# Mutating a nanobody against a helix-hairpin-helix protein

The target is a helix-hairpin-helix DNA-binding motif class 1 domain-containing protein from Chloroflexota, possibly just one domain of it.

Target sequence: MDAILSNVGIESSADLSYIGIYIPEEGEEQSPQKIDINRAESWLFEALPGIGETRARAIVDYRSENGQFKRIEDLLQVKGIGQGTFDEIKDYITVSDSKTF

Starting nanobody, numbered sequentially like the target: EVQLLESGGGLVQPGGSLRLSCAASGRTSDINQMAWFRQAPGKERELVSEIGKDGDTDYADSVKGRFTISRDNSKNTLYLQMNSLKPEDTAVYYCNAVVPAEYGILIYWGQGTLVTVSS

A model of the two together, with the target as the first chain:
Amino acid sequence: MDAILSNVGIESSADLSYIGIYIPEEGEEQSPQKIDINRAESWLFEALPGIGETRARAIVDYRSENGQFKRIEDLLQVKGIGQGTFDEIKDYITVSDSKTF
Amino acid sequence: EVQLLESGGGLVQPGGSLRLSCAASGRTSDINQMAWFRQAPGKERELVSEIGKDGDTDYADSVKGRFTISRDNSKNTLYLQMNSLKPEDTAVYYCNAVVPAEYGILIYWGQGTLVTVSS
Repeated sequence: MDAILSNVGIESSADLSYIGIYIPEEGEEQSPQKIDINRAESWLFEALPGIGETRARAIVDYRSENGQFKRIEDLLQVKGIGQGTFDEIKDYITVSDSKTF
Repeated sequence: EVQLLESGGGLVQPGGSLRLSCAASGRTSDINQMAWFRQAPGKERELVSEIGKDGDTDYADSVKGRFTISRDNSKNTLYLQMNSLKPEDTAVYYCNAVVPAEYGILIYWGQGTLVTVSS
């Protein structure tokens, strides 16, 4: 956990952009943001419906062991995440840089 | 929308204690996750502790055993009890809330409350 956070690139903005989260400026209206499954950490995954501590950790562990997800459907390879869970969360998640290949 | 207001920061000597509060208002029933973050001078903002909708808690290793996160649902208030404070705990502490929306999440931050640990 801590090694993953310490190894994530730190952007010069000094905010949470290193996990793919835009923080609106004061007064700026916020729009919903999808969670980037290649950057987010377990605490942020726990905000997803049906994703508690165990499933959140499983996503992070899978990514660490197997490399970045290429598509959101790759979450189905994570232990504890089946089609039903995926269907509940698919609208909340994304893979950054969707043109990586 | 959710608004978050922190309080309870101040100057304290090493070994002392403080209790931070974060009052949430607005659409608080939609909040899934709350957390405390901190940002020390010259450093990036870091997660200190989190509490989920089920009451599950987690802590950064540097504060485990010294800090306790809790939530009072009747008052929509998040707390951080900080004991055995060290100079390394000096930072602005931010309250954070995450709310699911139709096609994503919304993330809310408070303005922060300063904690200074110095003799």

Every structure and effect described here was computed, and none was measured.

Mutant 1. P100W, in CDR3, left predicted binding about the same. Proline had rested against target Y92. Tryptophan kept that contact, reached target P49 and formed a hydrogen bond to the backbone of target A47. However, the nanobody shifted, its A101 lost a backbone hydrogen bond to Y92, and its I105 left target L44. Gains and losses may have cancelled, and the starting design remained the parent.

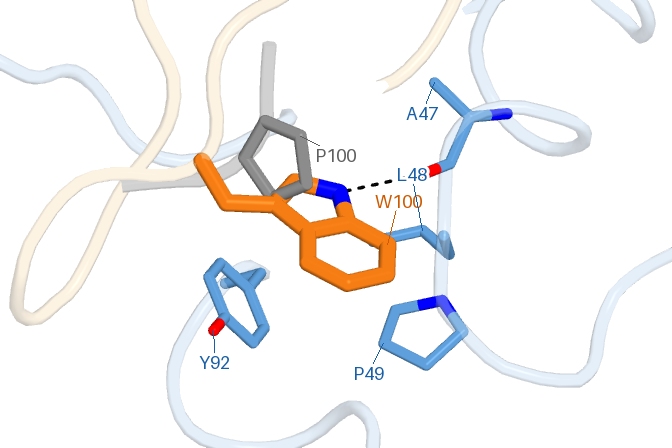
P100W beside target A47, L48, P49 and Y92, with the old side chain in gray, the new one in orange and target residues in blue. Dashes in these pictures mark polar contacts in a single prediction; only those that persist from model to model count as bonds in the text.

Mutant 2. G104R, also in CDR3, was predicted to impair binding severely. The glycine had lain in faint contact with target P32, Q33, K34, D91 and Y92, and with arginine there the complex could not be modelled reliably. The site may have too little room for a long side chain. The mutation was dropped.

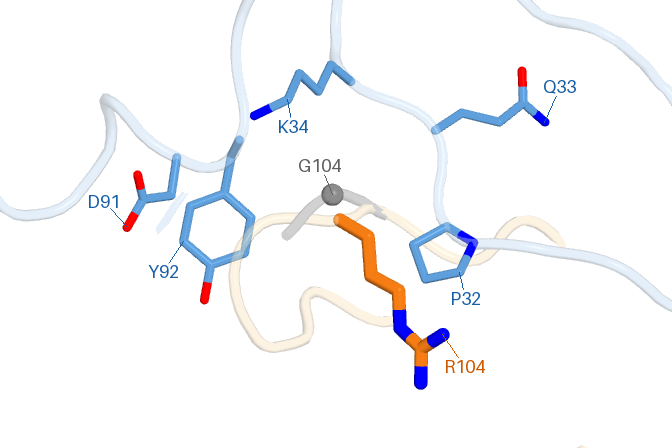
G104R laid onto the parent's pose, with target P32, Q33, K34, D91 and Y92.

Mutant 3. G104E scored far below the parent and was also discarded. Again, no dependable binding arrangement emerged. Since both charges fared badly, charge alone was an unlikely cause. Glycine takes up minimal space and permits backbone angles that other residues disfavor, and either property could have mattered here.

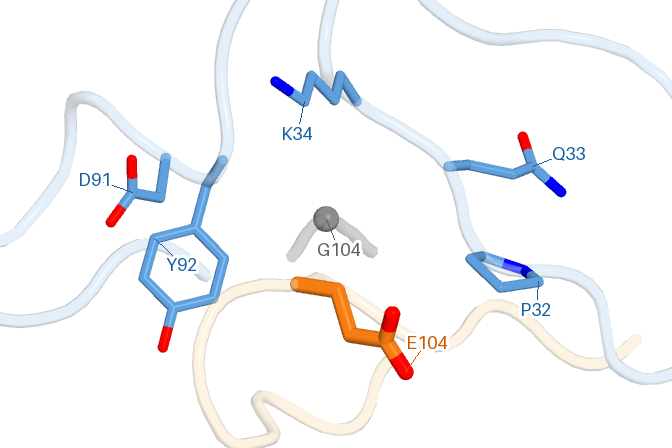
G104E near target P32, Q33, K34, D91 and Y92.

Mutant 4. Y103P, in CDR3, was predicted to be tolerated, with no gain. Tyrosine had leaned on target D91, whereas proline met target K34. Nanobody G104 gained a backbone hydrogen bond with D91, while nanobody A101 lost its bond to target Y92. This exchange suggested that the aromatic ring was dispensable. The parent was unchanged.

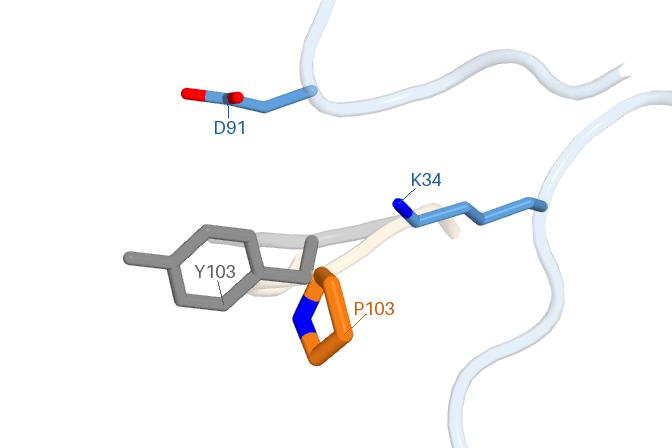
Y103P with target K34 and D91.

Mutant 5. With G104L, the modelled interface deteriorated sharply. Leucine offered a nonpolar side chain where glycine had skirted the target, but it too left the nanobody's placement uncertain. Positive, negative and hydrophobic replacements had now fared alike, pointing to a need for glycine's small size or flexibility. Glycine stayed.

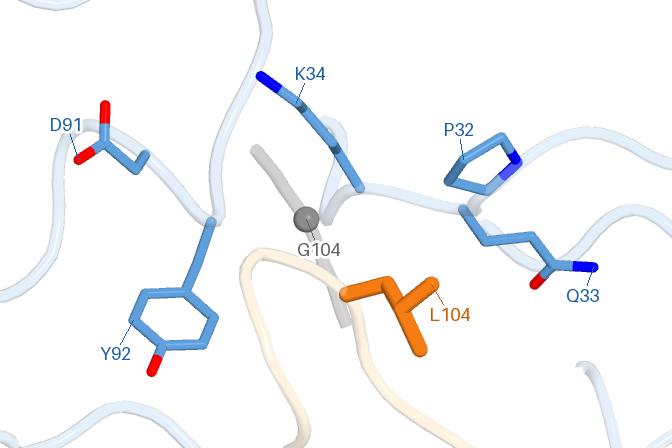
G104L among target P32, Q33, K34, D91 and Y92.

Mutant 6. The predicted effect of L106S, in CDR3, was negative. Leucine had covered the target loop at Q30, S31 and P32, and the serine mutant gave no trustworthy model of the complex. A short, polar side chain probably could not replace that nonpolar coverage, so leucine was retained.

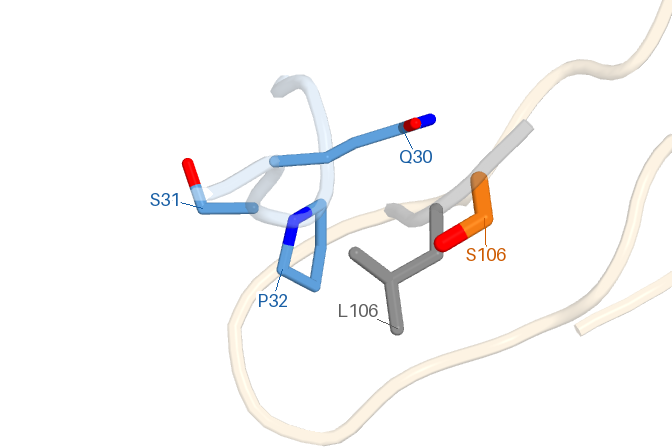
L106S beside target Q30, S31 and P32.

Mutant 7. Q33F, in the nanobody's CDR1, scored level with the parent. Glutamine had only grazed target W43, E46 and A47, while phenylalanine settled against them. The contacts did not explain why this closer fit brought no predicted benefit, and the mutation was not kept.

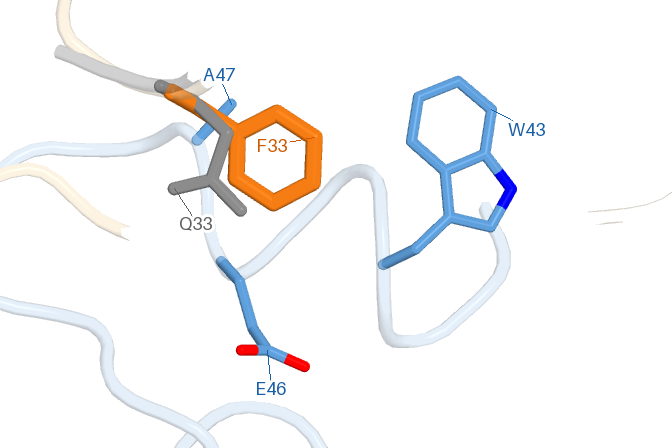
Nanobody Q33F with target W43, E46 and A47.

Mutant 8. A101M, in CDR3, made no appreciable difference to the modelled interface. Like alanine, methionine touched target P32 and hydrogen-bonded through its backbone to target Y92. The longer side chain found no new partner, and a backbone bond does not call for one. Alanine remained in the parent.

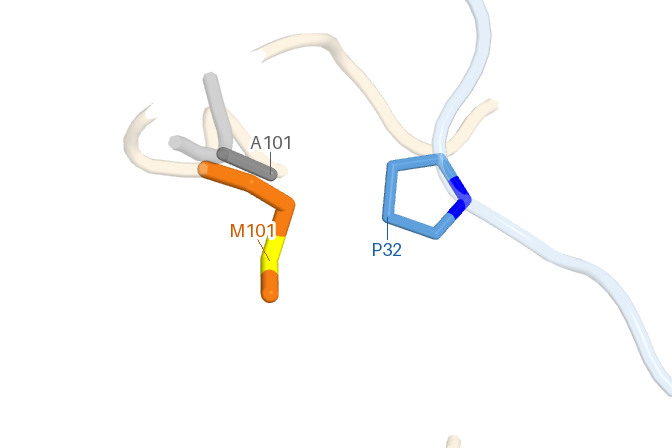
A101M next to target P32.

Mutant 9. Y103R had a neutral predicted effect. Arginine could in principle pair with target D91, which the tyrosine had contacted, but here it only brushed that residue and target P32 and K34. The nanobody also moved, separating its I105 from target L44. Placing opposite charges near each other had not produced a salt bridge, and the parent stood.

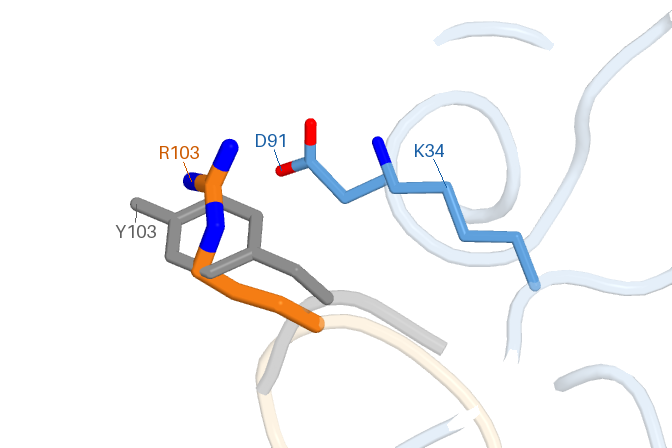
Y103R near target K34 and D91.

Mutant 10. P100M was predicted to improve binding. Methionine preserved proline's contact with target Y92 and extended to target A47, while nanobody Q33 gained a hydrogen bond to the backbone of target W43. Some packing was lost, including that of nanobody V98 against A47. Unlike tryptophan, methionine left the pose and the A101 hydrogen bond intact, perhaps because its slim, flexible chain fitted more easily. This mutant became the parent.

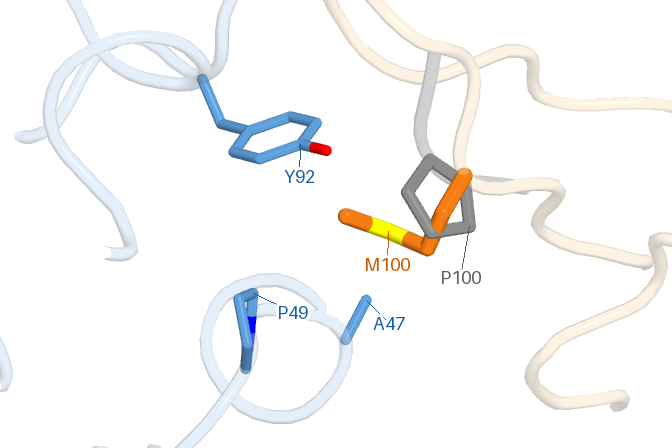
P100M with target A47, P49 and Y92.

Mutant 11. I105T, in CDR3, scored below the new parent and was set aside. Isoleucine had nestled against target I21, I35 and L44 while pairing its backbone with that of target Q33. Threonine kept the pairing and added a hydrogen bond to the same backbone, but of the hydrophobic partners it held only I35. The pose shifted, and nanobody I107 moved against L44. The added polar bond apparently did not compensate for the lost nonpolar packing.

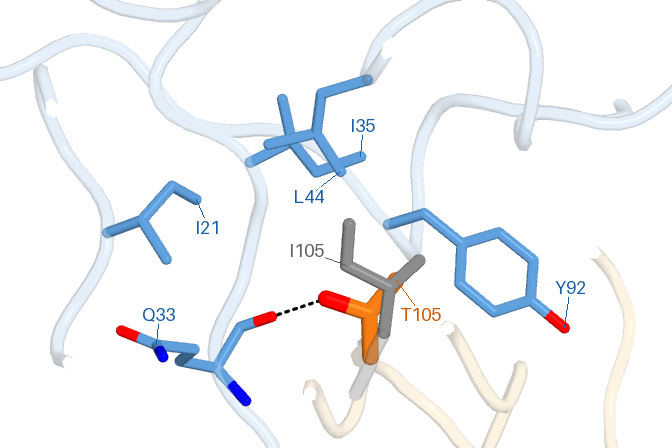
I105T with target I21, Q33, I35, L44 and Y92.

Mutant 12. The modelled interface improved with E50F, in CDR2. Glutamate had lain against target W43, with its negative charge close to target E46. Phenylalanine made contact with both, plausibly easing repulsion and giving the tryptophan a better nonpolar neighbor. The gain came even though the pose shifted and nanobody D56 approached the like-charged E46. E50F was carried forward alongside P100M.

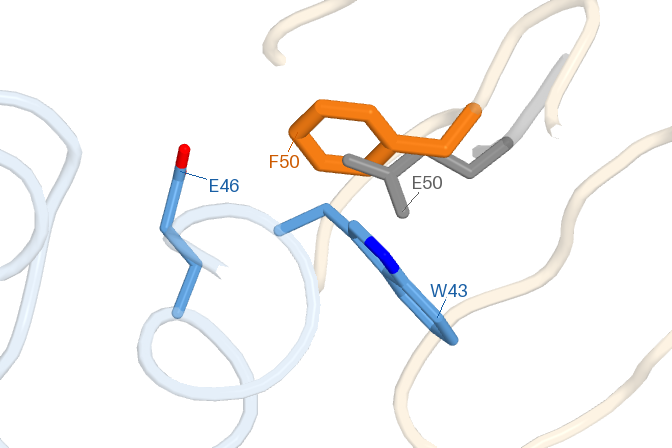
E50F beside target W43 and E46.

Mutant 13. Y103R and I107L, made together in CDR3, were predicted to be advantageous. Arginine kept the contact that tyrosine had been making with target D91 and this time formed a salt bridge with it. Leucine, like isoleucine, rested against target I21 and made a backbone hydrogen bond to target Q30. Framework F37 of the nanobody also reached target L16. The salt bridge was a plausible contributor, but Y103R alone had been neutral in an earlier parent and I107L was never tested alone, so neither could be given the credit. Both entered the parent.

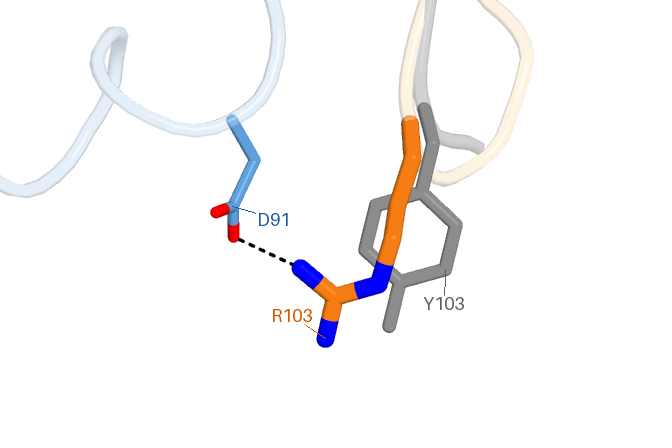
Y103R with target D91.

Mutant 14. Q33L in the nanobody was predicted to be damaging and was not adopted. In this parent, glutamine touched target A47 and hydrogen-bonded to the backbone of target W43. Leucine lay against W43, E46 and A47 but could not make that bond. Other nanobody residues gained contacts with target A47 and L48, yet framework E44 and R45 lost their hold on target Y18. Phenylalanine had been tolerated here before the glutamine's bond formed, which suggested that a residue's value can change as its surroundings do.

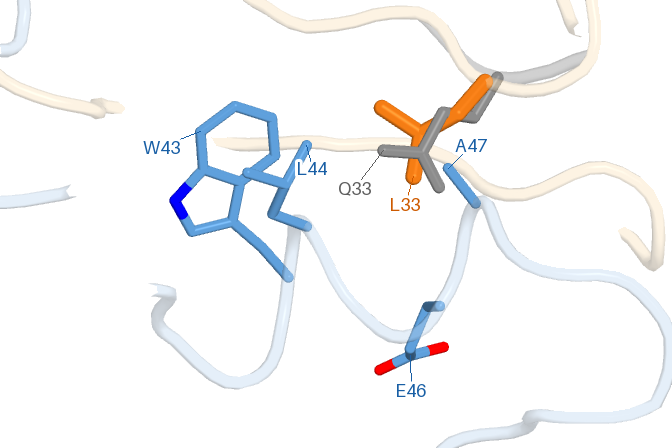
Nanobody Q33L with target W43, L44, E46 and A47.

Mutant 15. F50V was predicted to impair binding, so phenylalanine stayed. The ring had spanned target W43 and E46, whereas valine scarcely reached W43. Nanobody K53 also lost its hydrogen bond to the backbone of E46, and nanobody F37 parted from target L16. Valine is uncharged too, so the position seemed to need a large contact surface beyond the mere absence of a negative charge.

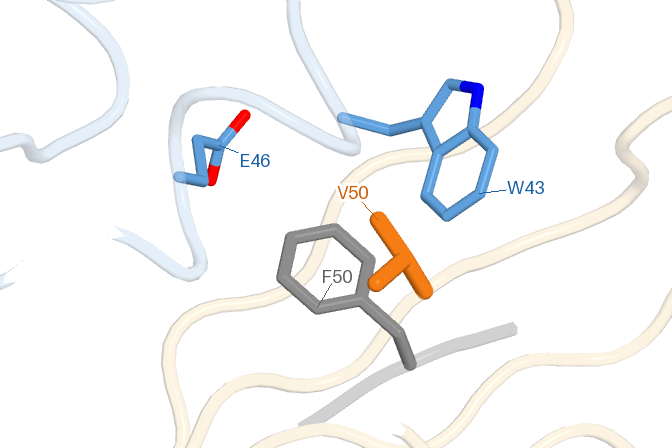
F50V near target W43 and E46.

Mutant 16. For M100E combined with I105V, the predicted effect was negative. Glutamate gave up methionine's contact with target A47, touched target P49, and remained against target Y92, adding a hydrogen bond to it. Valine preserved isoleucine's backbone pairing with target Q33 and its contact with target I35. A charge in largely nonpolar surroundings could have been costly, as could the shorter side chain at 105, but the two effects could not be separated. Neither mutation was kept.

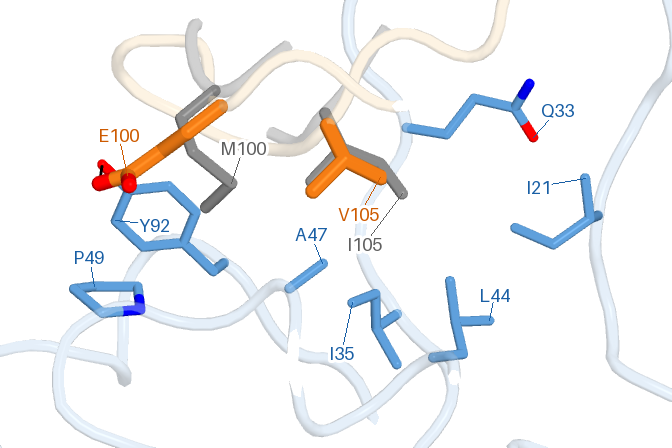
M100E and I105V with target I21, Q33, I35, L44, A47, P49 and Y92.

Mutant 17. D56P, in CDR2, scored below the parent and was rejected. Aspartate had sat near the like charges of target E46 and E53. Proline removed that charge but made no consistent contact with the target. Meanwhile, nanobody K53 lost its bond to the E46 backbone, and nanobody N32 and F37 left target A47 and L16, respectively. Proline's rigid backbone may have disturbed the loop enough to outweigh any relief from repulsion.

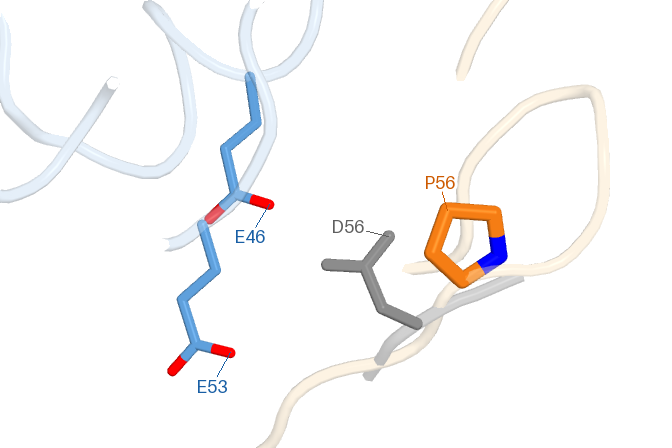
D56P near target E46 and E53.

The best design was mutant 13, carrying E50F, P100M, Y103R and I107L. It scored far above the starting nanobody, and its interface was predicted with confidence.

Final sequence: EVQLLESGGGLVQPGGSLRLSCAASGRTSDINQMAWFRQAPGKERELVSFIGKDGDTDYADSVKGRFTISRDNSKNTLYLQMNSLKPEDTAVYYCNAVVMAERGILLYWGQGTLVTVSS

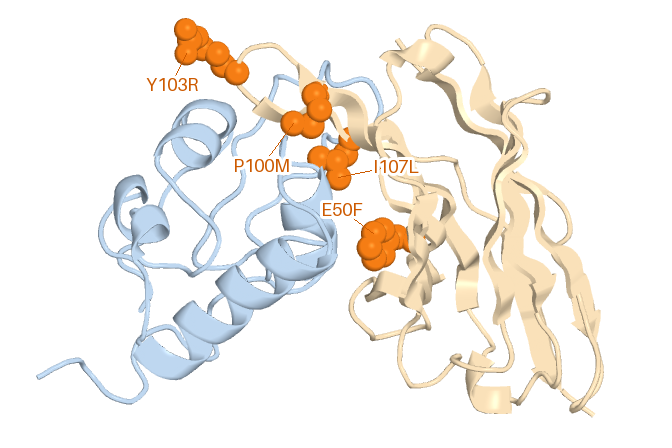
The final complex, with the target in pale blue, the nanobody in pale orange and side chains that differ from the start as orange spheres.

For this target, the predictions favored nonpolar coverage of the helical patch at W43, E46 and A47, together with a CDR3 fitted closely along the Q30 to I35 loop and against D91 and Y92. On the nanobody, that meant a large aromatic side chain at 50, joining framework F37 and L47 around target W43, and a flexible hydrophobic one at 100, between target A47 and Y92. It also meant glycine at 104, isoleucine at 105 against target I35, and leucine at 106 over target Q30 to P32. Arginine at 103, paired with target D91, and leucine at 107, against target I21, were favored as a pair. Nanobody Q33 and K53 supplied hydrogen bonds to the target's backbone, and glutamine was preferred to leucine once its bond had formed.

The predictions argued most strongly against replacing nanobody G104. They also disfavored smaller polar residues at 105 and 106, glutamate or valine at 50, proline at 56, and the combination of glutamate at 100 with valine at 105. Extra bulk at 33 or 101 brought no modelled gain. Nanobody D56 and D58 remained close to negative charges on the target, and whether a gentler substitution there would help was left untested.